# Fitting a nanobody to the DUF5301 domain of a Eubacterium protein

A helical tryptophan is the most distinctive residue of the site considered here, on a DUF5301 domain-containing protein from Eubacterium. Around it lie leucines, a methionine, a valine and several acidic side chains. The binder is a 122-residue nanobody, numbered sequentially rather than by an antibody scheme. All structures and binding outcomes described here are computed, and none comes from an experiment.

Target sequence: MTLFACGKKANPIILPQSSDVVSVDVIDGENTVNSSDKTWIDEVISGLSDSKQTNRESVQDSPHVNDYIRIEINSQTEKTTVFVYKDKGKFYIEQPYNGIYIIDSDLYKMFWELY

Starting nanobody: QVQLQESGGGLVQAGDSLRLSCTTSGSDSIFANMGWFRQAPGEEREFGASIKAGGKTNYADSVKGRFTISRDNAKNTVYLQMNSLKAEDTAVYYCAARSPSLRASSGTFDYWGQGTQVTVSS

Predicted starting complex, target first:
Amino acid sequence: MTLFACGKKANPIILPQSSDVVSVDVIDGENTVNSSDKTWIDEVISGLSDSKQTNRESVQDSPHVNDYIRIEINSQTEKTTVFVYKDKGKFYIEQPYNGIYIIDSDLYKMFWELY
Amino acid sequence: QVQLQESGGGLVQAGDSLRLSCTTSGSDSIFANMGWFRQAPGEEREFGASIKAGGKTNYADSVKGRFTISRDNAKNTVYLQMNSLKAEDTAVYYCAARSPSLRASSGTFDYWGQGTQVTVSS
């Protein structure tokens, strides 16, 4: 028996402080675009932080869609992974086993404009 | 301060090839899009070609098949290989670059070089 609309909110998104970030990798399949631009990194972290929790659970290592962008946020000693994708006309980010979050099309397009 | 510098322009004969380069300074950041525009005397600046950080290219119809744009992301450098040059390709060629940003419209460029002259004699 599957529970519908259980209502459990995603955990708060887990992000490093932008000041601790050395670089961000934006990955589409085998292609990687890396940036260490501090202004852009601040916009990325701010945009991801402004995402809105959903009641959807992340119970997989990667999104259930055919096309997604993988974002790797590199701090000095750790890496934070976030997936970005479009699904049924809406734009999401997903942290595996932490949550699925809704984002604005502008943030999605900012990553997509690299490709 | 971001600066773009074109090189490789000159005087060539119709049918010749020429390779333009554009180097950047003042930023180690990757640009979301880089491109080449050109302006013939008495005309408005027109789009030639662009290439995104991920490698996707776009060409104006007038140069498609003859010009090839490429980039080296490690060097923040963009190139324009111009083959089968025609007199109508005579123009000042400008390098352009766009930083990724939530606030800028898609399809715009933030930084421009000073231009390099390409003259194609018949």

In the starting model, the nanobody's CDR1 lies against Val33, Ser35 and Asp37 of the target, and CDR2 meets Val33, Leu114 and Tyr115. CDR3 covers a helical surface that includes Trp40, Glu43, Leu107, Met110 and Glu113. Every mutation is made in the nanobody and compared with the working design, the best obtained up to that point.

## 1. Positions 98, 101 and 102

The predicted affinity conferred by p.Arg98Tyr, p.Ser101Arg and p.Leu102Phe together trails that of the starting design by a wide margin. These CDR3 changes replace the arginine that forms a salt bridge with target Glu113, the serine whose backbone bonds to that glutamate, and the leucine resting against Glu43, Leu107 and Met110. The variant cannot be placed reliably on the target, and no single mutation can be blamed. The starting sequence remains the working design.

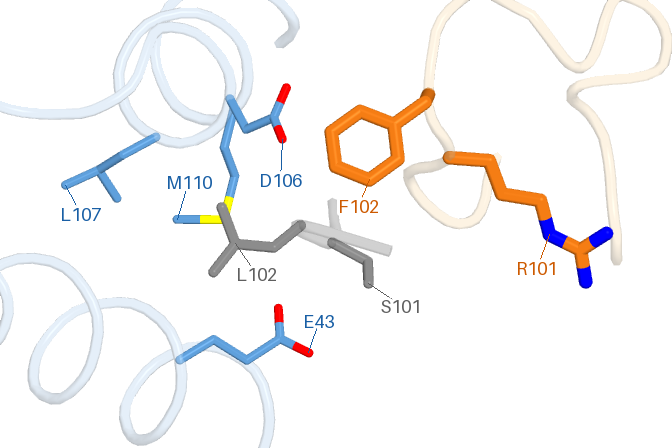
The p.Leu102Phe and p.Ser101Arg variant is overlaid on the earlier pose near target Glu43, Leu107 and Met110, with old side chains gray, new ones orange and target residues blue. In every panel, a dashed line is a polar contact in that particular model; the description keeps to bonds found in a majority of the models.

## 2. Positions 29, 100 and 102

With p.Ser29Val, p.Pro100Ala and p.Leu102Ile, predicted affinity rises. In CDR1, Val29 gives up the serine's hydrogen bond to target Asp37. In CDR3, Ala100 exchanges the proline's contact with Trp40 and Leu114 for a backbone hydrogen bond to Trp40, while Ile102 keeps the leucine's contacts and adds Asp106.

Nearby, binder Ile30 gains contact with Trp40 and a backbone bond to Asp37, and binder Ser101 trades its backbone bond to Glu113 for a hydrogen bond to Glu43. The loops seem to settle differently around the tryptophan, although the credit cannot be divided. All three mutations enter the working design.

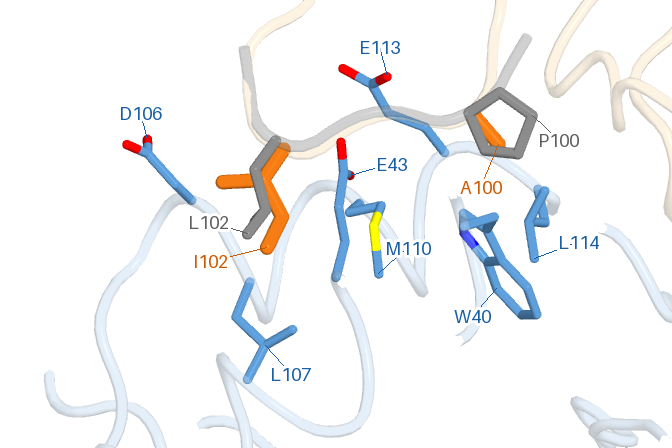
The p.Leu102Ile and p.Pro100Ala mutations are shown with target Trp40, Glu43, Leu107, Met110 and Leu114.

## 3. Position 105

In the calculations, p.Ser105Val appears to boost binding. Neither serine nor valine at this CDR3 position touches the target consistently, so the contacts do not explain the gain. A β-branched residue might restrict the loop's shape, but this is conjecture. Val105 is carried forward.

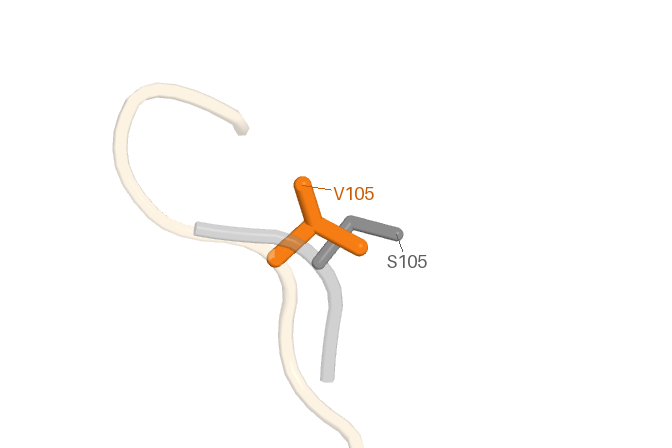
The p.Ser105Val mutation is shown with no target residue near enough to be drawn.

## 4. Positions 28, 32 and 101

The affinity expected from p.Asp28Leu, p.Ala32Tyr and p.Ser101Thr falls far short of that of the working design. Beforehand, Asp28 of CDR1 only grazes target Ser36 and Asp37, Ala32 sits at the edge of Glu113 and Leu114, and Ser101 of CDR3 bonds to Glu43. Afterwards, no dependable binding geometry emerges. Tyrosine may be too large for the alanine's space, but its effect is not isolated. The set is discarded.

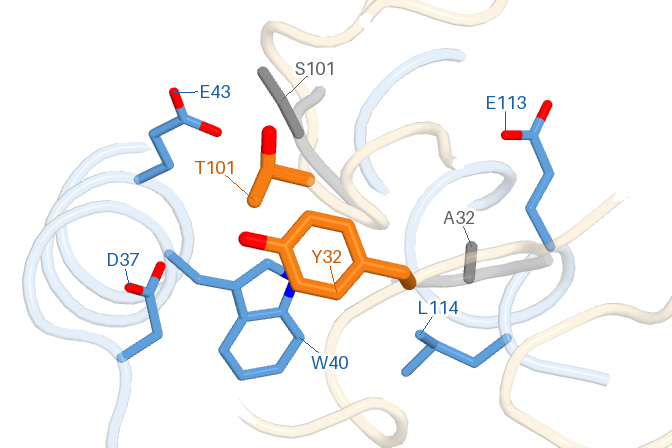
The p.Ser101Thr and p.Ala32Tyr mutations are shown with target Asp37, Trp40, Glu43, Glu113 and Leu114.

## 5. Position 30

With p.Ile30Leu, the computed affinity increases. Isoleucine at this CDR1 position lies against target Ser35, Asp37 and Trp40. Leucine keeps Ser35, Trp40 and the backbone hydrogen bond to Asp37, but otherwise exchanges the aspartate for Leu114. Branching one carbon farther from the backbone plausibly lets it span the tryptophan and leucine, both better partners for a hydrocarbon than a carboxylate is. Leu30 joins the working design.

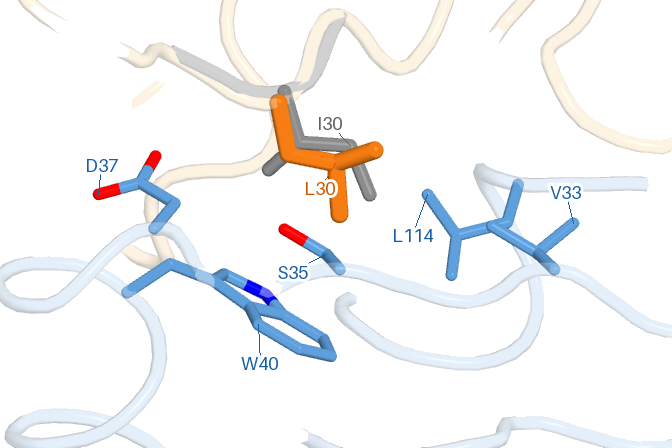
The p.Ile30Leu mutation is shown among target Val33, Ser35, Asp37, Trp40 and Leu114.

## 6. Position 54

According to the modelling, p.Gly54Trp severely compromises binding. Gly54 of CDR2 forms a main-chain hydrogen bond with target Leu114. Tryptophan preserves it and spreads across Val26 to Asp28, Asn31 to Val33, Leu114 and Tyr115. Although binder Ala53 gains contact with Leu114, it loses Val33, while binder Lys52 loses Leu114 and binder Ile102 loses Leu107. The indole seems to win its extra surface by disturbing the existing fit, even in CDR3. Glycine is retained.

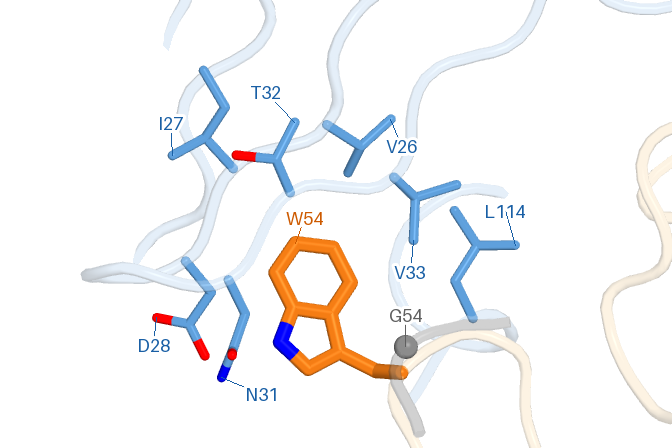
The p.Gly54Trp mutation is shown with target Val26 to Asp28, Asn31 to Val33 and Leu114.

## 7. Position 30

The predicted affinity conferred by p.Leu30Phe roughly equals that of the working design. Phenylalanine preserves the leucine's contacts with target Ser35, Trp40 and Leu114 and its backbone bond to Asp37, and also leans on Val33 and Asp37. The patch apparently has room for a ring but offers no clear reward for it. Leu30 stays.

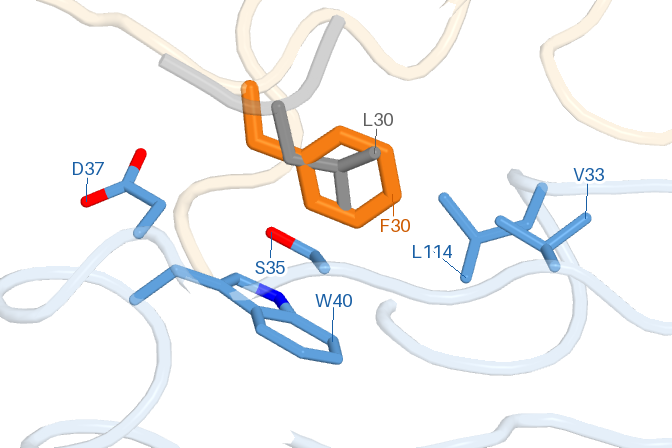
The p.Leu30Phe mutation is shown among target Val33, Ser35, Asp37, Trp40 and Leu114.

## 8. Position 30

With p.Leu30Asp, predicted affinity falls sharply. The leucine's fit against target Trp40 and Leu114 gives way to a complex that cannot be modelled with confidence. Aspartate would bring a negative charge onto a nonpolar patch beside target Asp37, so poor solvation and repulsion are both likely costs. With isoleucine, leucine and phenylalanine all accommodated, the position appears to need a hydrophobic residue. The mutation is dropped.

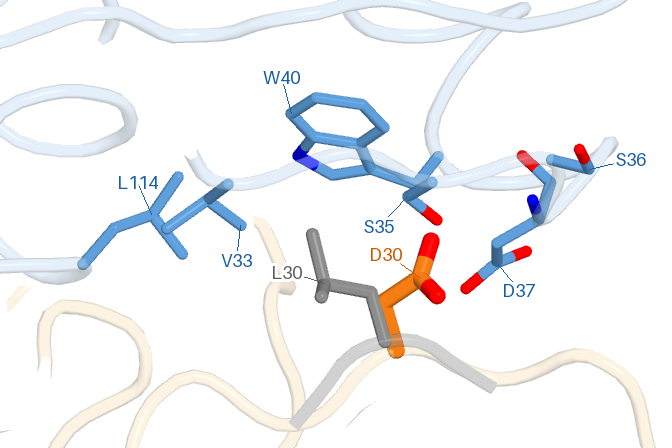
The p.Leu30Asp variant is overlaid on the earlier pose near target Ser35, Asp37, Trp40 and Leu114.

## 9. Position 100

In the prediction, p.Ala100Val appears to weaken binding. Ala100 of CDR3 now only brushes target Trp40, Met110 and Leu114, whereas valine presses against Trp40 and Met110. Binder Leu30 gains contact with Asp37, but within CDR3, Ser101 loses its hydrogen bond to Glu43, Ile102 leaves Leu107, and Ser106 loses its hydrogen bond to Glu113. The added bulk probably props the loop away from the helices. Ala100 is kept.

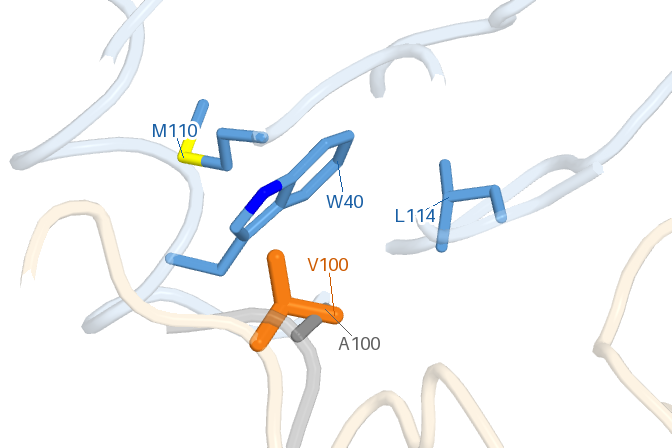
The p.Ala100Val mutation is shown with target Trp40, Met110 and Leu114.

## 10. Position 106

The computed affinity conferred by p.Ser106Pro is about that of the working design. Proline cannot donate the hydrogen bond that this CDR3 serine makes to target Glu113, and simply rests against the glutamate. Meanwhile, binder Lys52 forms a salt bridge with Glu113 and binder Ala53 reaches Leu114. Either these gains compensate or the original bond contributes little. Ser106 remains.

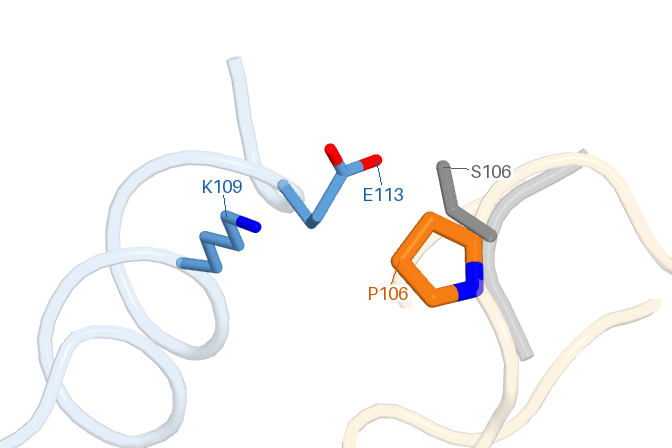
The p.Ser106Pro mutation is shown with target Lys109 and Glu113.

## 11. Positions 29, 53 and 102

With p.Val29Asp, p.Ala53Phe and p.Ile102Phe, expected affinity drops steeply. The changes put a negative charge near target Asp37, a ring where CDR2 fits against Val33 and Leu114, and another ring where CDR3 meets Leu107 and Met110. The resulting placement is too uncertain to interpret. Phe102 also features in the heavy predicted loss of trial 1, but is never tested alone. None of these mutations is adopted.

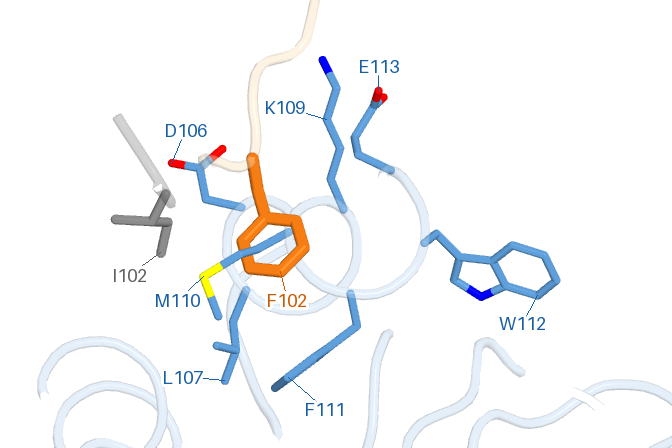
The variant carrying p.Ile102Phe is overlaid on the earlier pose near target Asp106, Leu107, Met110 and Glu113.

## 12. Positions 28, 53 and 54

As modelled, the combination of p.Asp28Asn, p.Ala53Phe and p.Gly54Leu appears to damage binding badly. Asn28 gains a hydrogen bond to target Ser36, and binder Ala100 closes on Trp40. In CDR2, Leu54 keeps its main-chain bond to Leu114 and reaches Asn31, Val33 and Tyr115. Phe53 touches Val33 and Leu114 but lacks the alanine's main-chain bond to Leu114, and binder Lys52 also loses that leucine. Crowding of CDR2 is a reasonable inference, though the mutations are not separated. The working design is unchanged.

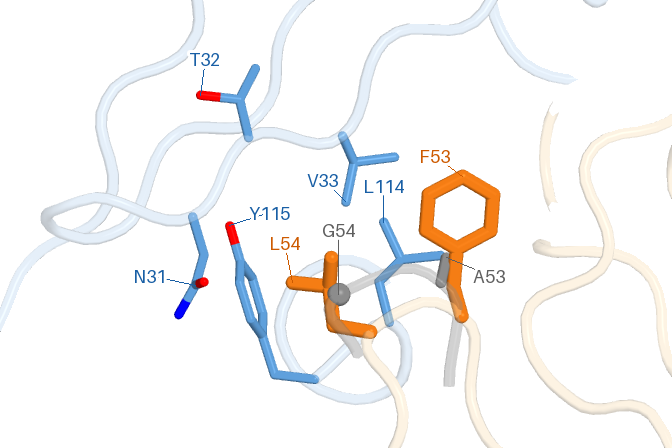
The p.Gly54Leu and p.Ala53Phe mutations are shown with target Asn31, Val33, Leu114 and Tyr115.

## 13. Position 53

The predicted affinity conferred by p.Ala53Leu lies far below that of the working design. Leucine still touches target Val33, but the main-chain hydrogen bond to Leu114 disappears, as it does with phenylalanine. Binder Leu30 also shifts its contact from Leu114 to Asp37. This single change suggests that a large side chain holds CDR2 too far out for the backbones to pair. Ala53 is retained.

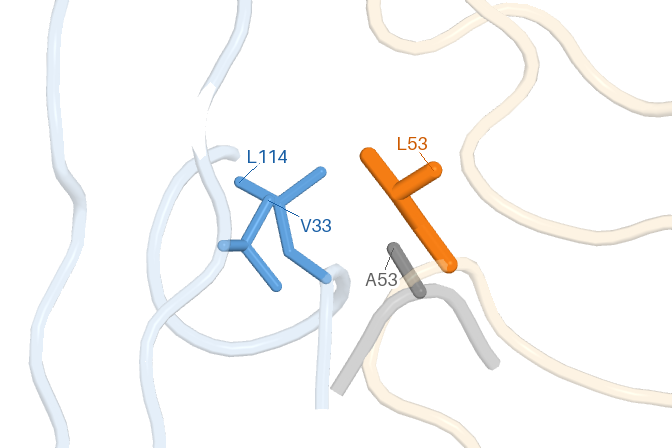
The p.Ala53Leu mutation is shown with target Val33 and Leu114.

## 14. Position 106

With p.Ser106Gly, the modelled affinity stays about where it was. Glycine bonds to target Glu113 through its backbone in place of the serine's hydrogen bond. Binder Val105 now meets Lys109 and Met110, and binder Ala53 meets Leu114, without net benefit. Taken with the proline result, this suggests that the serine hydroxyl is dispensable. The working design keeps Ser106.

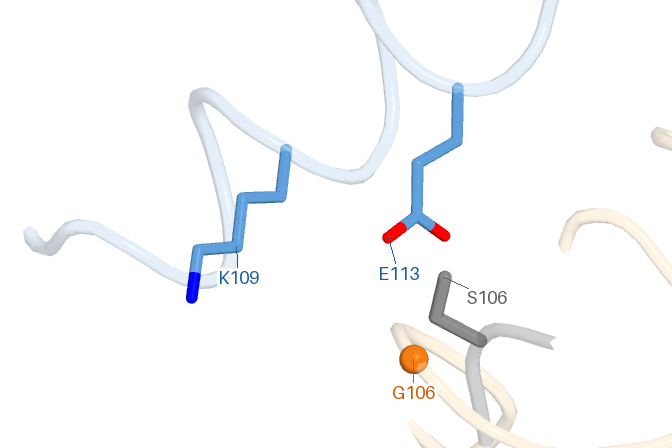
The p.Ser106Gly mutation is shown with target Lys109 and Glu113.

## 15. Position 29

In the calculations, p.Val29Arg appears to be neutral. Arginine could in principle pair with target Asp37, but like valine it makes only glancing contact. This CDR1 side chain probably lies too far toward the rim for its charge to help. Val29 stays.

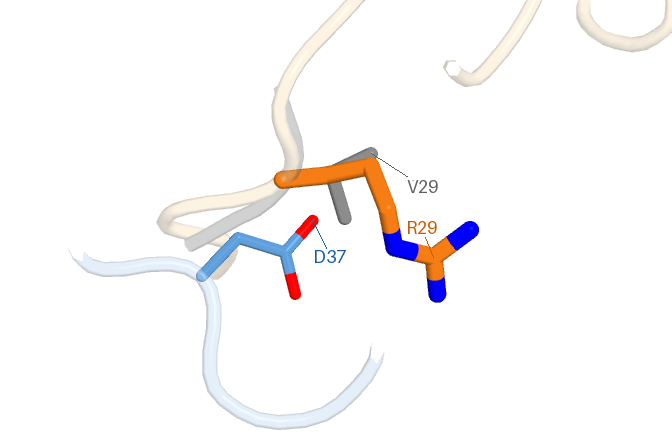
The p.Val29Arg mutation is shown with target Asp37.

## 16. Positions 54, 98 and 106

The affinity predicted for p.Gly54Thr, p.Arg98Lys and p.Ser106Asp trails that of the working design substantially. Thr54 keeps the main-chain bond to target Leu114, adds another hydrogen bond to that backbone and touches Tyr115. Lys98, however, scarcely reaches Glu113, and the arginine's salt bridge is lost. Asp106 of the binder pairs with target Lys109 but brings a like charge close to Glu113.

Binder Arg103 gains a salt bridge to Glu43 and binder Ala53 gains Leu114, yet these do not compensate. Poorer charge pairing at Glu113 and the loss of Gly54 may both contribute. The set is rejected.

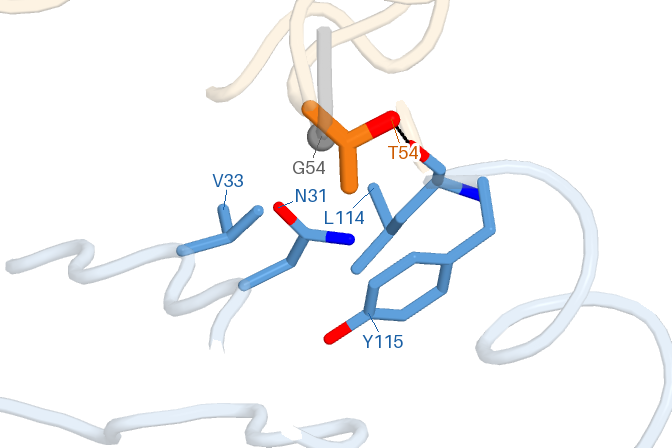
The p.Gly54Thr mutation is shown with target Asn31, Val33, Leu114 and Tyr115.

## 17. Position 98

With p.Arg98Phe, predicted affinity falls. The ring lies against target Glu113 but cannot replace the salt bridge from CDR3. Binder Ala32 moves onto Glu113 and Leu114 and binder Lys52 bonds to the Glu113 backbone, while binder Leu30 loses its backbone bond to Asp37. The result suggests that the glutamate is better served by an opposite charge than by nonpolar cover. Arg98 is kept.

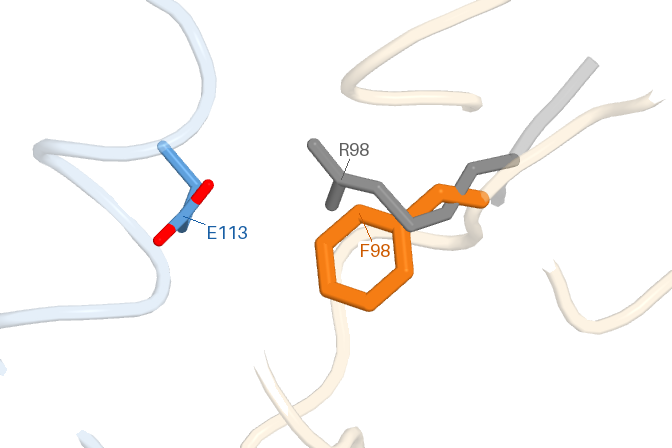
The p.Arg98Phe mutation is shown with target Glu113.

## The final design and what the target favors

The best design overall is that of trial 5, carrying p.Ser29Val, p.Ile30Leu, p.Pro100Ala, p.Leu102Ile and p.Ser105Val. Its predicted binding is far stronger than that of the starting nanobody, and its interface is modelled with confidence.

Final nanobody: QVQLQESGGGLVQAGDSLRLSCTTSGSDVLFANMGWFRQAPGEEREFGASIKAGGKTNYADSVKGRFTISRDNAKNTVYLQMNSLKAEDTAVYYCAARSASIRAVSGTFDYWGQGTQVTVSS

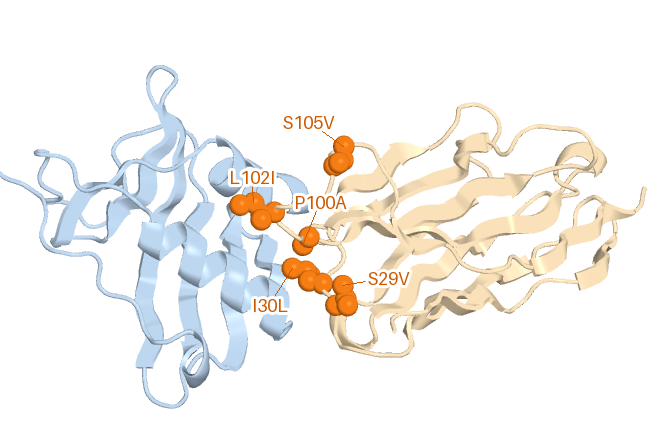
The final complex is shown with the target pale blue, the nanobody pale orange and the side chains that differ from the start as orange spheres.

The predictions favor a hydrophobic residue at binder position 30, with leucine or phenylalanine spanning target Trp40 and Leu114. In CDR2 they favor the small Ala53 and Gly54, whose backbones pair with Leu114, flanked by Lys52 and Lys56 against Tyr115. In CDR3 they favor Arg98 opposite Glu113 and alanine over valine at position 100, where Ser101 can then bond to Glu43. Ile102 covers Leu107 and Met110, although its own contribution is not isolated, and Val105 helps for reasons the contacts do not reveal. Position 29 accepts valine or arginine, and position 106 accepts serine, proline or glycine.

The changes to avoid, on these predictions, are aspartate at position 30, bulk at positions 53 and 54, and loss of the salt bridge to Glu113. Extra contact from a larger side chain is not expected to help this binder when it costs the close fit of neighboring residues.